# Tuning a minibinder against an archaeal metallo-hydrolase

Our target was an archaeal hydrolase with the metallo-β-lactamase (MBL) fold, possibly a single domain of the full protein.

Here is the target: MLLEKVVAPPLDNNAYLVIDEKNMQAAVVDPALAGEDLLGLAEKHGAKIAVVLNTHGHPDPTADDESIRKATGAKIAIFELDAPRLEKNARETRWFLPAPPPSVKPDLLLKEGSEIRVGDLTFRTLHTPGHTEGSACFYVASEEALFTGDTLYAGSHGRTDTFGGSPAKMVFSLRRLKELPPTTHVYPGHGTETMLGDESWLTDVMYPIL

And here is our starting point, a helical minibinder of 66 residues: MRSFLEYLNKPDFLKELLEKFQEIRKSSQSSSPEFQEALEILRKAVNEGREVTEEEFKMILRILFV

Predicted starting complex, target first:
């Protein structure tokens, strides 16, 4: 697995390009406003972007979903409970872009345990509600890699006090992630990378989440 | 970044942000100090014409989406 990260303004989103080097196929995880950079990196490596994996339906991580689909034919995937957010984001993305993009209809509605194959890589969908109702993590067991969006950060978690947020569900989701191997590499939507085993605070997470 | 900052400071846009924060406050019984600061910045911008800085917009947008 070859992993490229672009930090996208204005919110410093971590956008990921995940390449299967054997088959030169790639996934994008949470493109944010990094669409042009991600397309350039895919071209540089000779990789074809086959899918865009959205960890959640907020306007910031999803901003360039449609521009990537138009450029590559990639499928847009999101957890089913956050899919309605993509159709409505056209209004809210104007807080990041002067001209609002069109409404986005996803190609793939994901559920708990949905698997997305990209060459020899398999992304397993973990439903992790708390930040949004349809927040998900993508787990690549063969690479010991977890893409956590705004569920788990190094030393912290995403906010739970906006629409669709739930402190109680975040606690449950974080405790569930702790059950994965401690050698799992965490690739969050914001901030630095970490490992599950380094996030010792996860054992003490309580209602409300601190 | 100046033309984008001027766009963000348009009165209708600021009113929409303020309304969004007021709706979130109604659905939550407790708000963080940074949430209250964002509300105050937006209220001053809408009611008093105070210009919102780039750093204040980043903080406000992070509260909504991060």
């Amino acid at each position: 697995m070859l992993l490229e990260k672009v930090v996208a303004p204005p919110l410093d989103n971590n956008a990921y390009l995940v390449i299967d080097e054997k088959n030169m196929q790639a996934a994008v995880v949470d493109p944010a406003l990094a669409g042009e950079d991600l397309l350039g990196l895919a071209e540089k490596h000779g990789a074809k972007i086959a899918v865009v994996l959205n960890t959640h339906g907020h306007p910031d991580p999803t901003a360039d979903d449609e521009s990537i689909r138009k450029a590559t034919g990639a499928k847009i995937a999101i957890f089913e409970l956050d899919a309605p957010r993509l159709e409505k984001n056209a209004r809210e993305t104007r807080w990041f872009l002067p001209a609002p993009p069109p409404s986005v209809k996803p190609d793939l509605l994901l559920k708990e345990g949905s698997e997305i194959r990209v060459g020899d890589l398999t992304f397993r969908t973990l439903h992790t509600p708390g930040h949004t109702e349809g927040s998900a993590c993508f787990y690549v067991a063969s690479e010991e890699a977890l893409f956590t969006g705004d569920t788990l950060y190094a030393g912290s978690h995403g906010r739970t006090d906006t629409f669709g947020g739930s402190p109680a569900k975040m606690v449950f989701s974080l405790r569930r992630l702790k059950e994965l191997p401690p050698t799992t590499h965490v690739y969050p939507g914001h901030g630095t990378e970490t490992m599950l085993g380094d996030e010792s605070w996860l054992t003490d997470v309580m209602y409300p989440i601190l | 970044m100046r033309s984008f900052l001027e766009y963000l400071n348009k009165p209708d846009f600021l009113k929409e942000l303020l309304e969004k924060f007021q709706e979130i406050r109604k659905s939550s019984q407790s708000s963080s100090p940074e949430f209250q600061e964002a509300l105050e910045i937006l209220r001053k911008a809408v009611n008093e014409g105070r210009e919102v800085t780039e750093e204040e917009f980043k903080m406000i947008l992070r509260i909504l989406f991060v």

The target site combined a helical stretch, Arg91 to Phe96, with loops carrying Pro9 to Leu11, His58, His131, Tyr153, Arg159 to Phe163, and His190. Every structure and outcome you will meet was computed by a structural model, and none was verified by experiment. Each round mutated the binder and compared it with the parent sequence, the best design up to then.

## 1. Leu61Phe

Here's the takeaway for Leu61Phe: predicted binding deteriorated. In the binder's fourth helix, Leu61 had rested against target Leu11 and Trp95. With phenylalanine, the model could not place the binder reliably, perhaps because a rigid ring fitted that space poorly.

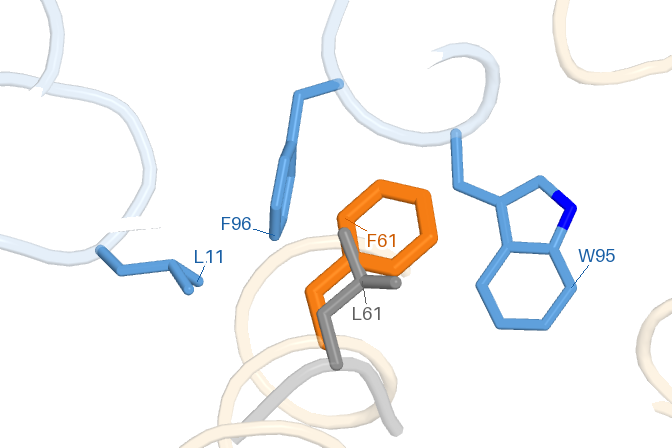
Leu61Phe near target Leu11, Trp95 and Phe96, with the old side chain gray, the new one orange and target residues blue. Here and below, any dashes link polar atoms that lie close in one sampled model; the text follows the consensus of the predictions, so the two can differ.

## 2. Phe4Met/Tyr7Asn/Ile63Val

Once Phe4Met/Tyr7Asn/Ile63Val was introduced, the modelled interaction weakened. In the first helix, Phe4 had covered target Phe96, Leu97 and Pro98, whereas methionine reached Pro10 and Phe96. Asn7 gave up tyrosine's contact with target Pro98. Val63 kept a backbone hydrogen bond to target Arg159 but no longer lay against it. Thinner nonpolar contact was a plausible cause.

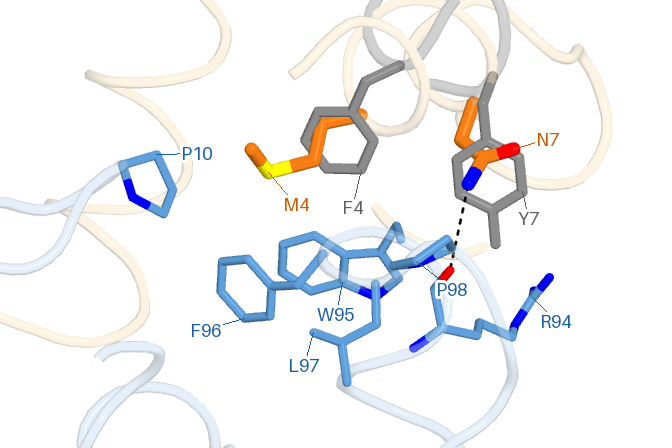
Phe4Met and Tyr7Asn with target Pro10 and Arg94 through Pro98.

## 3. Glu23Ile/Glu34Pro/Ile63Met

Under Glu23Ile/Glu34Pro/Ile63Met, interaction was predicted to be strongly disfavoured, and no dependable complex emerged. Glu23 had touched target Phe163, while Glu34 and Ile63 both engaged target Arg159. Proline could not preserve Glu34's salt bridge and may have disturbed the third helix, though any of the changes could have contributed.

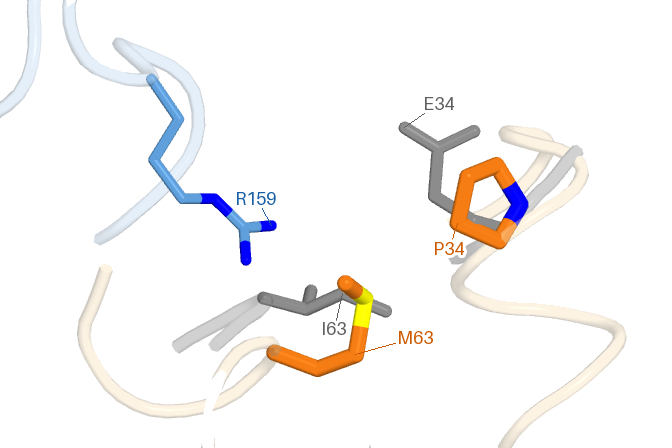
Ile63Met and Glu34Pro beside target Arg159.

## 4. Tyr7Met/Glu23Ile/Leu61Val

If I had to sum up the prediction for Tyr7Met/Glu23Ile/Leu61Val, it'd be much worse. The binder's placement became uncertain. The original side chains had met target Pro98, Phe163, and the Leu11 and Trp95 pair, respectively. Valine is shorter than leucine and less comfortable in helices, which may have mattered.

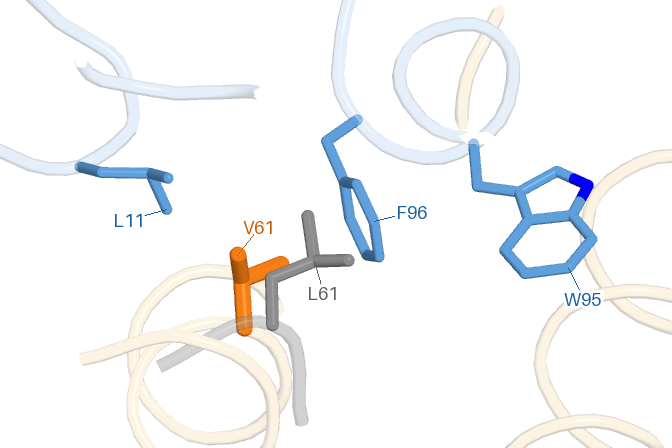
Leu61Val with target Leu11, Trp95 and Phe96.

## 5. Glu23Leu/Glu34Tyr/Arg62Met

The predicted effect of Glu23Leu/Glu34Tyr/Arg62Met was far weaker binding, with no trustworthy arrangement of the chains. Three charged residues went at once: one touching target Phe163, one paired with target Arg159, and one hydrogen-bonded to the backbone of target Leu11. Their individual costs could not be separated.

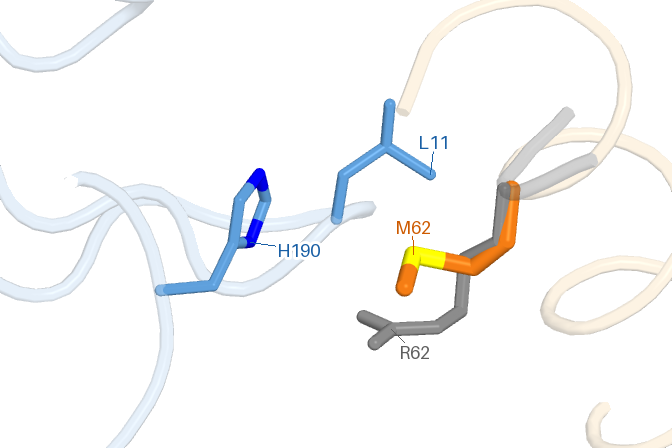
Arg62Met near target Leu11 and His190.

## 6. Ser32Tyr/Phe65Trp

The computed verdict on Ser32Tyr/Phe65Trp was severely detrimental, and the docking became unreliable. Ser32, in a binder loop, had only grazed target Arg159. Phe65 had nestled among target His58, Pro59, Trp95 and Phe96, its backbone bonding to target His58 and His131. Tryptophan's double ring may have been too large there.

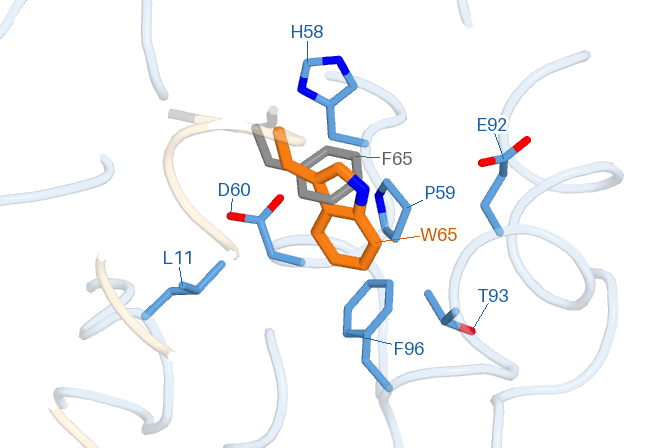
Phe65Trp among target Leu11, His58, Pro59, Asp60, Glu92, Thr93 and Phe96.

## 7. Ser32Asp

The takeaway for Ser32Asp was that predicted binding improved. Where serine had hardly reached target Arg159, aspartate formed a salt bridge, and binder Ser28 gained a hydrogen bond to the backbone of target Asp161. These gains apparently outweighed having the new negative charge near that same aspartate. This became the parent sequence.

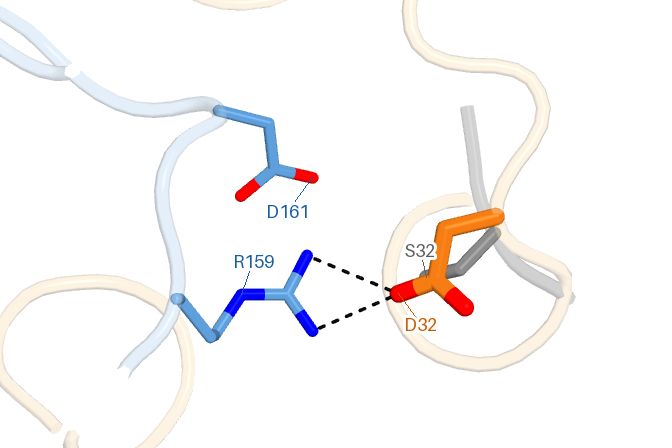
Ser32Asp with target Arg159 and Asp161.

## 8. Ser30His/Asp32Tyr/Leu64Glu

Once Ser30His/Asp32Tyr/Leu64Glu went in, the modelled interaction weakened sharply, leaving no credible binding position. Ser30 had hydrogen-bonded to target Asp161, and tyrosine could not replace Asp32's salt bridge. Glutamate also put a charge where Leu64 had lain against target Trp95, probably an expensive place to bury one.

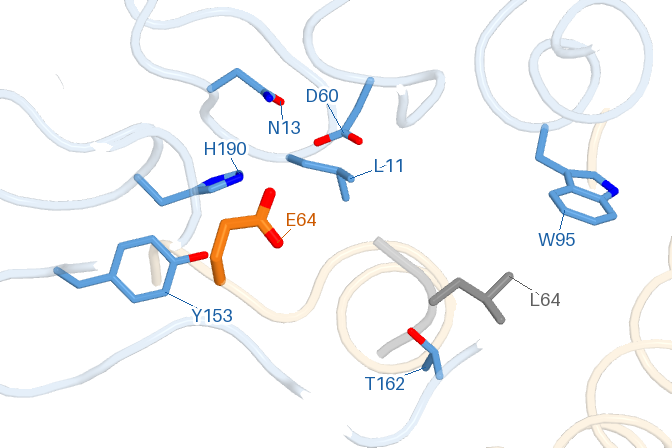
Leu64Glu, laid onto the earlier design's pose, near target Leu11, Asp60, Trp95, Tyr153 and His190.

## 9. Tyr7Asn/Leu8Phe

Under Tyr7Asn/Leu8Phe, interaction was predicted to be favoured. Oddly, Asn7 held no steady contact, whereas tyrosine had engaged target Arg94, Leu97 and Pro98, and Phe8 only brushed target Trp95, which leucine had leaned on. Binder Phe4 newly reached target Pro9 and Leu33, so the helix may have reseated, but the contacts didn't fully explain the gain. Both mutations joined the parent sequence.

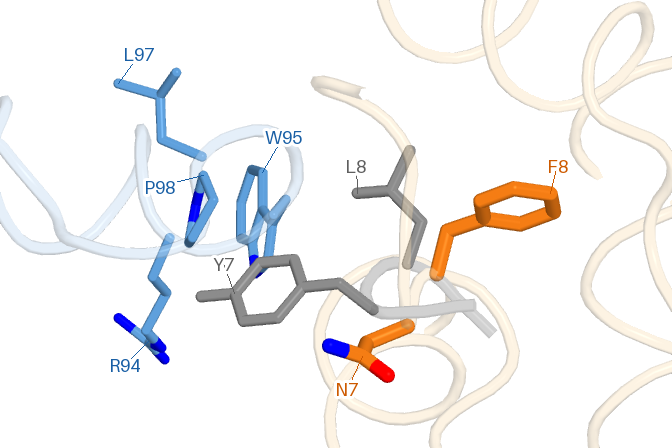
Tyr7Asn and Leu8Phe with target Arg94, Trp95, Leu97 and Pro98.

## 10. Leu17Lys/Asp32Glu

Summing up Leu17Lys/Asp32Glu, the prediction was much worse, with the binder's position unresolved. Leu17, in the second helix, had sat against target Trp95. Lysine brought charge to that nonpolar contact, while glutamate lengthened the acid paired with target Arg159. Either could have been responsible.

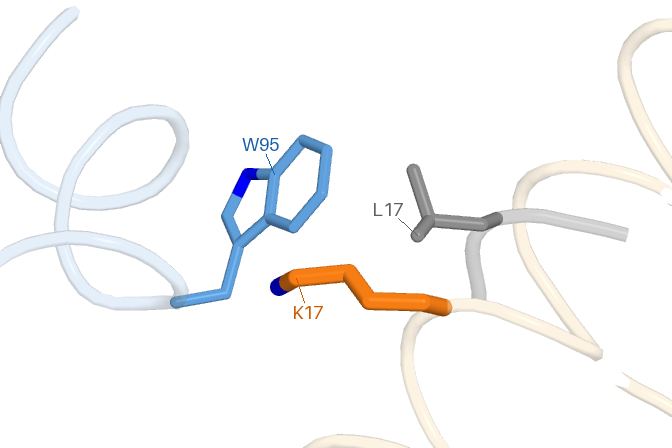
Leu17Lys beside target Trp95.

## 11. Phe4Trp/Leu17Glu/Val66Thr

Phe4Trp/Leu17Glu/Val66Thr was expected to make binding far weaker. Yet Trp4 added target Trp95 and Phe96 while losing Pro9, Glu17 hydrogen-bonded to target Trp95, and Thr66 retained valine's contacts with target Tyr153, Arg159 and His190. Binder Lys20 did slip off target Trp95 and Phe163, and partly burying Glu17 may have cost more than its bond repaid.

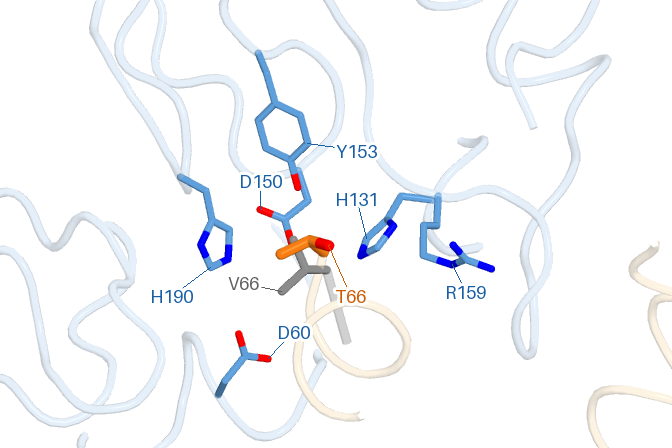
Val66Thr among target Asp60, His131, Asp150, Tyr153, Arg159 and His190.

## 12. Ser30Asn

For Ser30Asn, the computed verdict was inconsequential. Asparagine, another small polar residue, touched and hydrogen-bonded to target Asp161 as serine had. Binder Glu34 regained its salt bridge to target Arg159 while binder Ser28 lost its hydrogen bond, apparently an even trade. The parent sequence stayed.

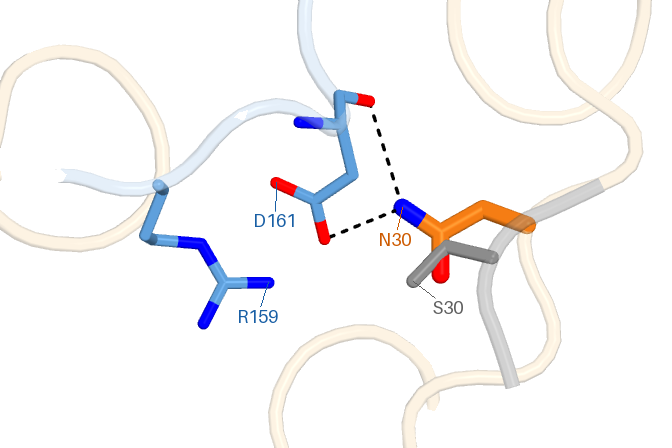
Ser30Asn with target Arg159 and Asp161.

## 13. Leu17Ile/Glu23Lys/Leu61Tyr

Here's the takeaway for Leu17Ile/Glu23Lys/Leu61Tyr: predicted binding deteriorated badly, and no convincing complex formed. Isoleucine reshaped the contact with target Trp95, and lysine reversed the charge beside target Phe163. Tyrosine put a ring where Leu61 now met target Leu11 and Phe96, possibly repeating the first round's difficulty.

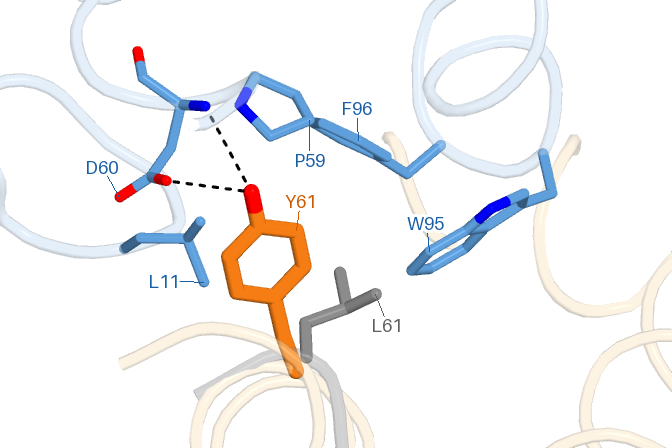
Leu61Tyr near target Leu11, Pro59, Asp60, Trp95 and Phe96.

## 14. Leu17Val/Ser27Lys/Lys58Glu

With Leu17Val/Ser27Lys/Lys58Glu introduced, the modelled interaction weakened. Val17 still touched target Trp95, and Lys27 reached target Phe163 more fully than serine had. Position 58 stayed marginal, skimming target Leu11 but no longer Pro10. Binder Asn7 and Phe8 even gained hydrogen bonds, so the contacts left this decline unexplained.

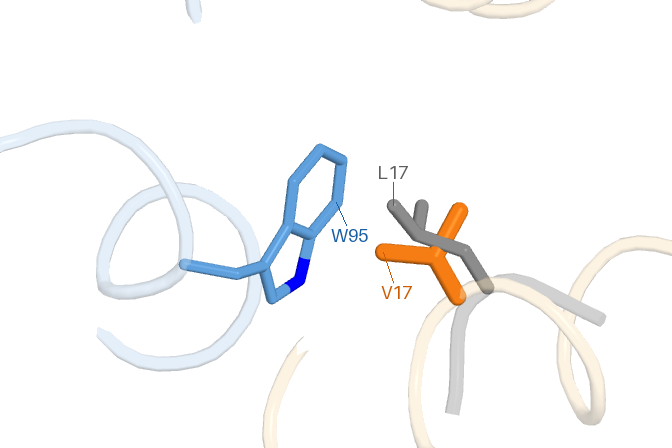
Leu17Val against target Trp95.

## 15. Phe13Asn/Ser28Leu/Phe65Tyr

Under Phe13Asn/Ser28Leu/Phe65Tyr, predicted interaction was essentially unaffected. Asn13 stayed against target Trp95 and swapped phenylalanine's nonpolar contact with target Arg94 for a hydrogen bond to its backbone. Tyr65 added hydrogen bonds to target Glu92's backbone and Trp95. Leu28 left target Asp161 for Thr162 and Phe163, which binder Ile24 and Lys20 respectively lost. Gains and losses seemed to cancel, and nothing was kept.

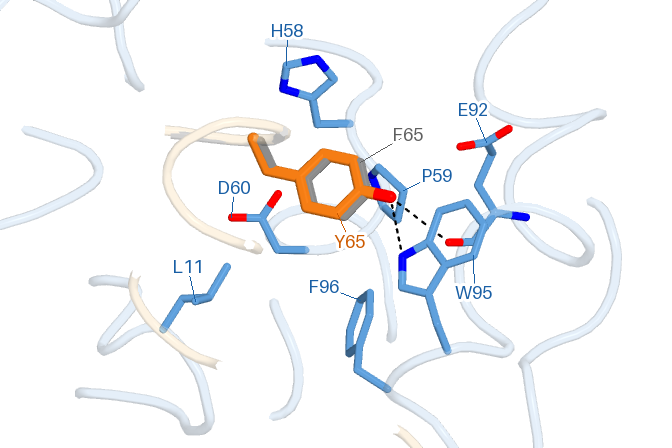
Phe65Tyr among target Leu11, His58, Pro59, Asp60, Glu92, Trp95 and Phe96.

## 16. Glu34Asp/Leu61Asp

If I had to sum up Glu34Asp/Leu61Asp, it'd be much worse by prediction, with no reliable fit. Glu34 had no lasting target contact in this parent sequence. Suspicion therefore fell on position 61, where a short, charged side chain replaced the leucine facing nonpolar target Leu11 and Phe96.

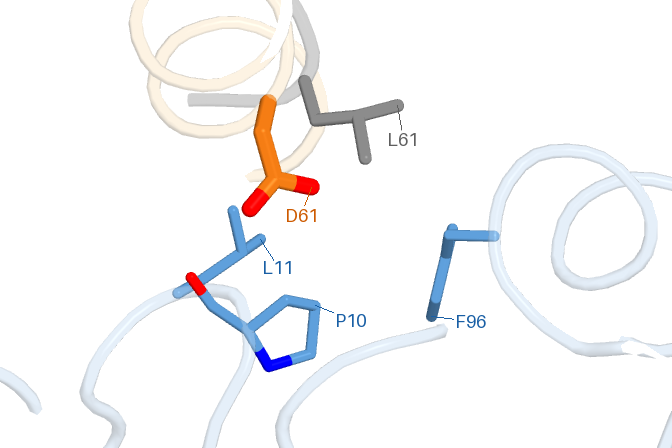
Leu61Asp, laid onto the earlier design's pose, with target Pro10, Leu11 and Phe96.

## 17. Phe13Asn/Leu17Val/Phe65Tyr

The predicted effect of Phe13Asn/Leu17Val/Phe65Tyr was stronger binding. Asn13 again bonded to the backbone of target Arg94, and Val17 preserved the contact with target Trp95. Tyr65 left that tryptophan but kept target His58 and Pro59, added Leu11 and Asp60, and hydrogen-bonded to Glu92. Binder Asn7 also engaged target Arg94 and Pro98. Well-placed polar groups probably helped, though no mutation was tested alone. All three entered the parent sequence.

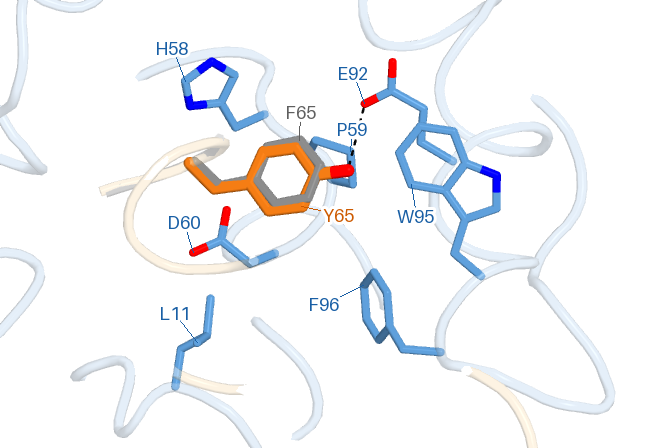
Phe65Tyr with target Leu11, His58, Pro59, Asp60, Glu92, Trp95 and Phe96.

## 18. Ser28Leu

The computed verdict on Ser28Leu was neutral. Serine had scarcely touched target Asp161, whereas leucine settled against target Thr162 and Phe163. Binder Tyr65 meanwhile lost target Leu11. The extra nonpolar contact brought no evident net benefit, so serine stayed.

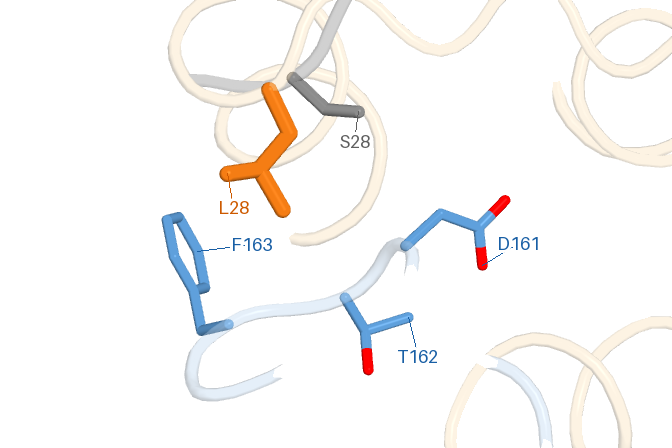
Ser28Leu near target Asp161, Thr162 and Phe163.

## What this target wanted

The best design came from round 17 and carried Tyr7Asn/Leu8Phe/Phe13Asn/Leu17Val/Ser32Asp/Phe65Tyr. It was predicted to bind far better than the start, with a confidently modelled interface.

Its sequence was: MRSFLENFNKPDNLKEVLEKFQEIRKSSQSSDPEFQEALEILRKAVNEGREVTEEEFKMILRILYV

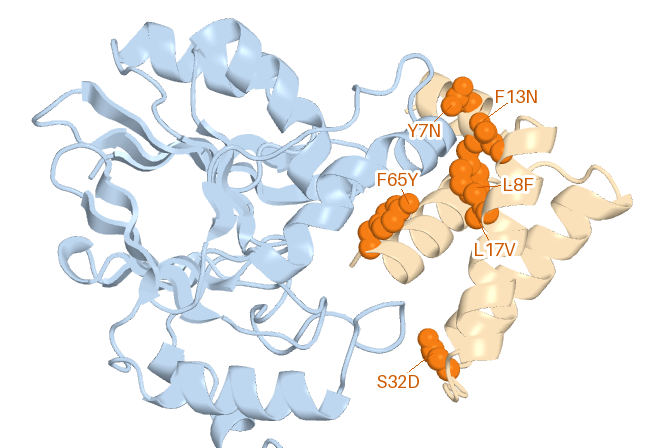
The whole final complex, with the target pale blue, the binder pale orange and side chains that differ from the start as orange spheres.

The predictions favoured surrounding target Trp95 with nonpolar side chains at binder positions 8, 17 and 64, supported by Asn13, Glu16 and Lys20. The last two also formed salt bridges, Glu16 with target Arg91 and Arg94, and Lys20 with target Glu92. Binder Phe4 covered target Pro9, Pro10, Leu33 and Leu97, while binder Glu23 and Ile24 lay against target Phe163.

At the binder's C-terminal end, the model favoured leucine at 61 and accommodated phenylalanine or tyrosine at 65, with the backbone of residues 65 and 66 bonding to target His58, His131, Tyr153 and Arg159. Aspartate at binder position 32, facing that arginine, was the only mutation predicted to help on its own.

The predictions argued against replacing Leu61 and, less certainly because other mutations came along, against charge at binder positions 17 or 64, tryptophan at 4 or 65, and replacing Glu23 or Asp32. Binder positions 28 and 30 tolerated the substitutions tested singly, without predicted gain.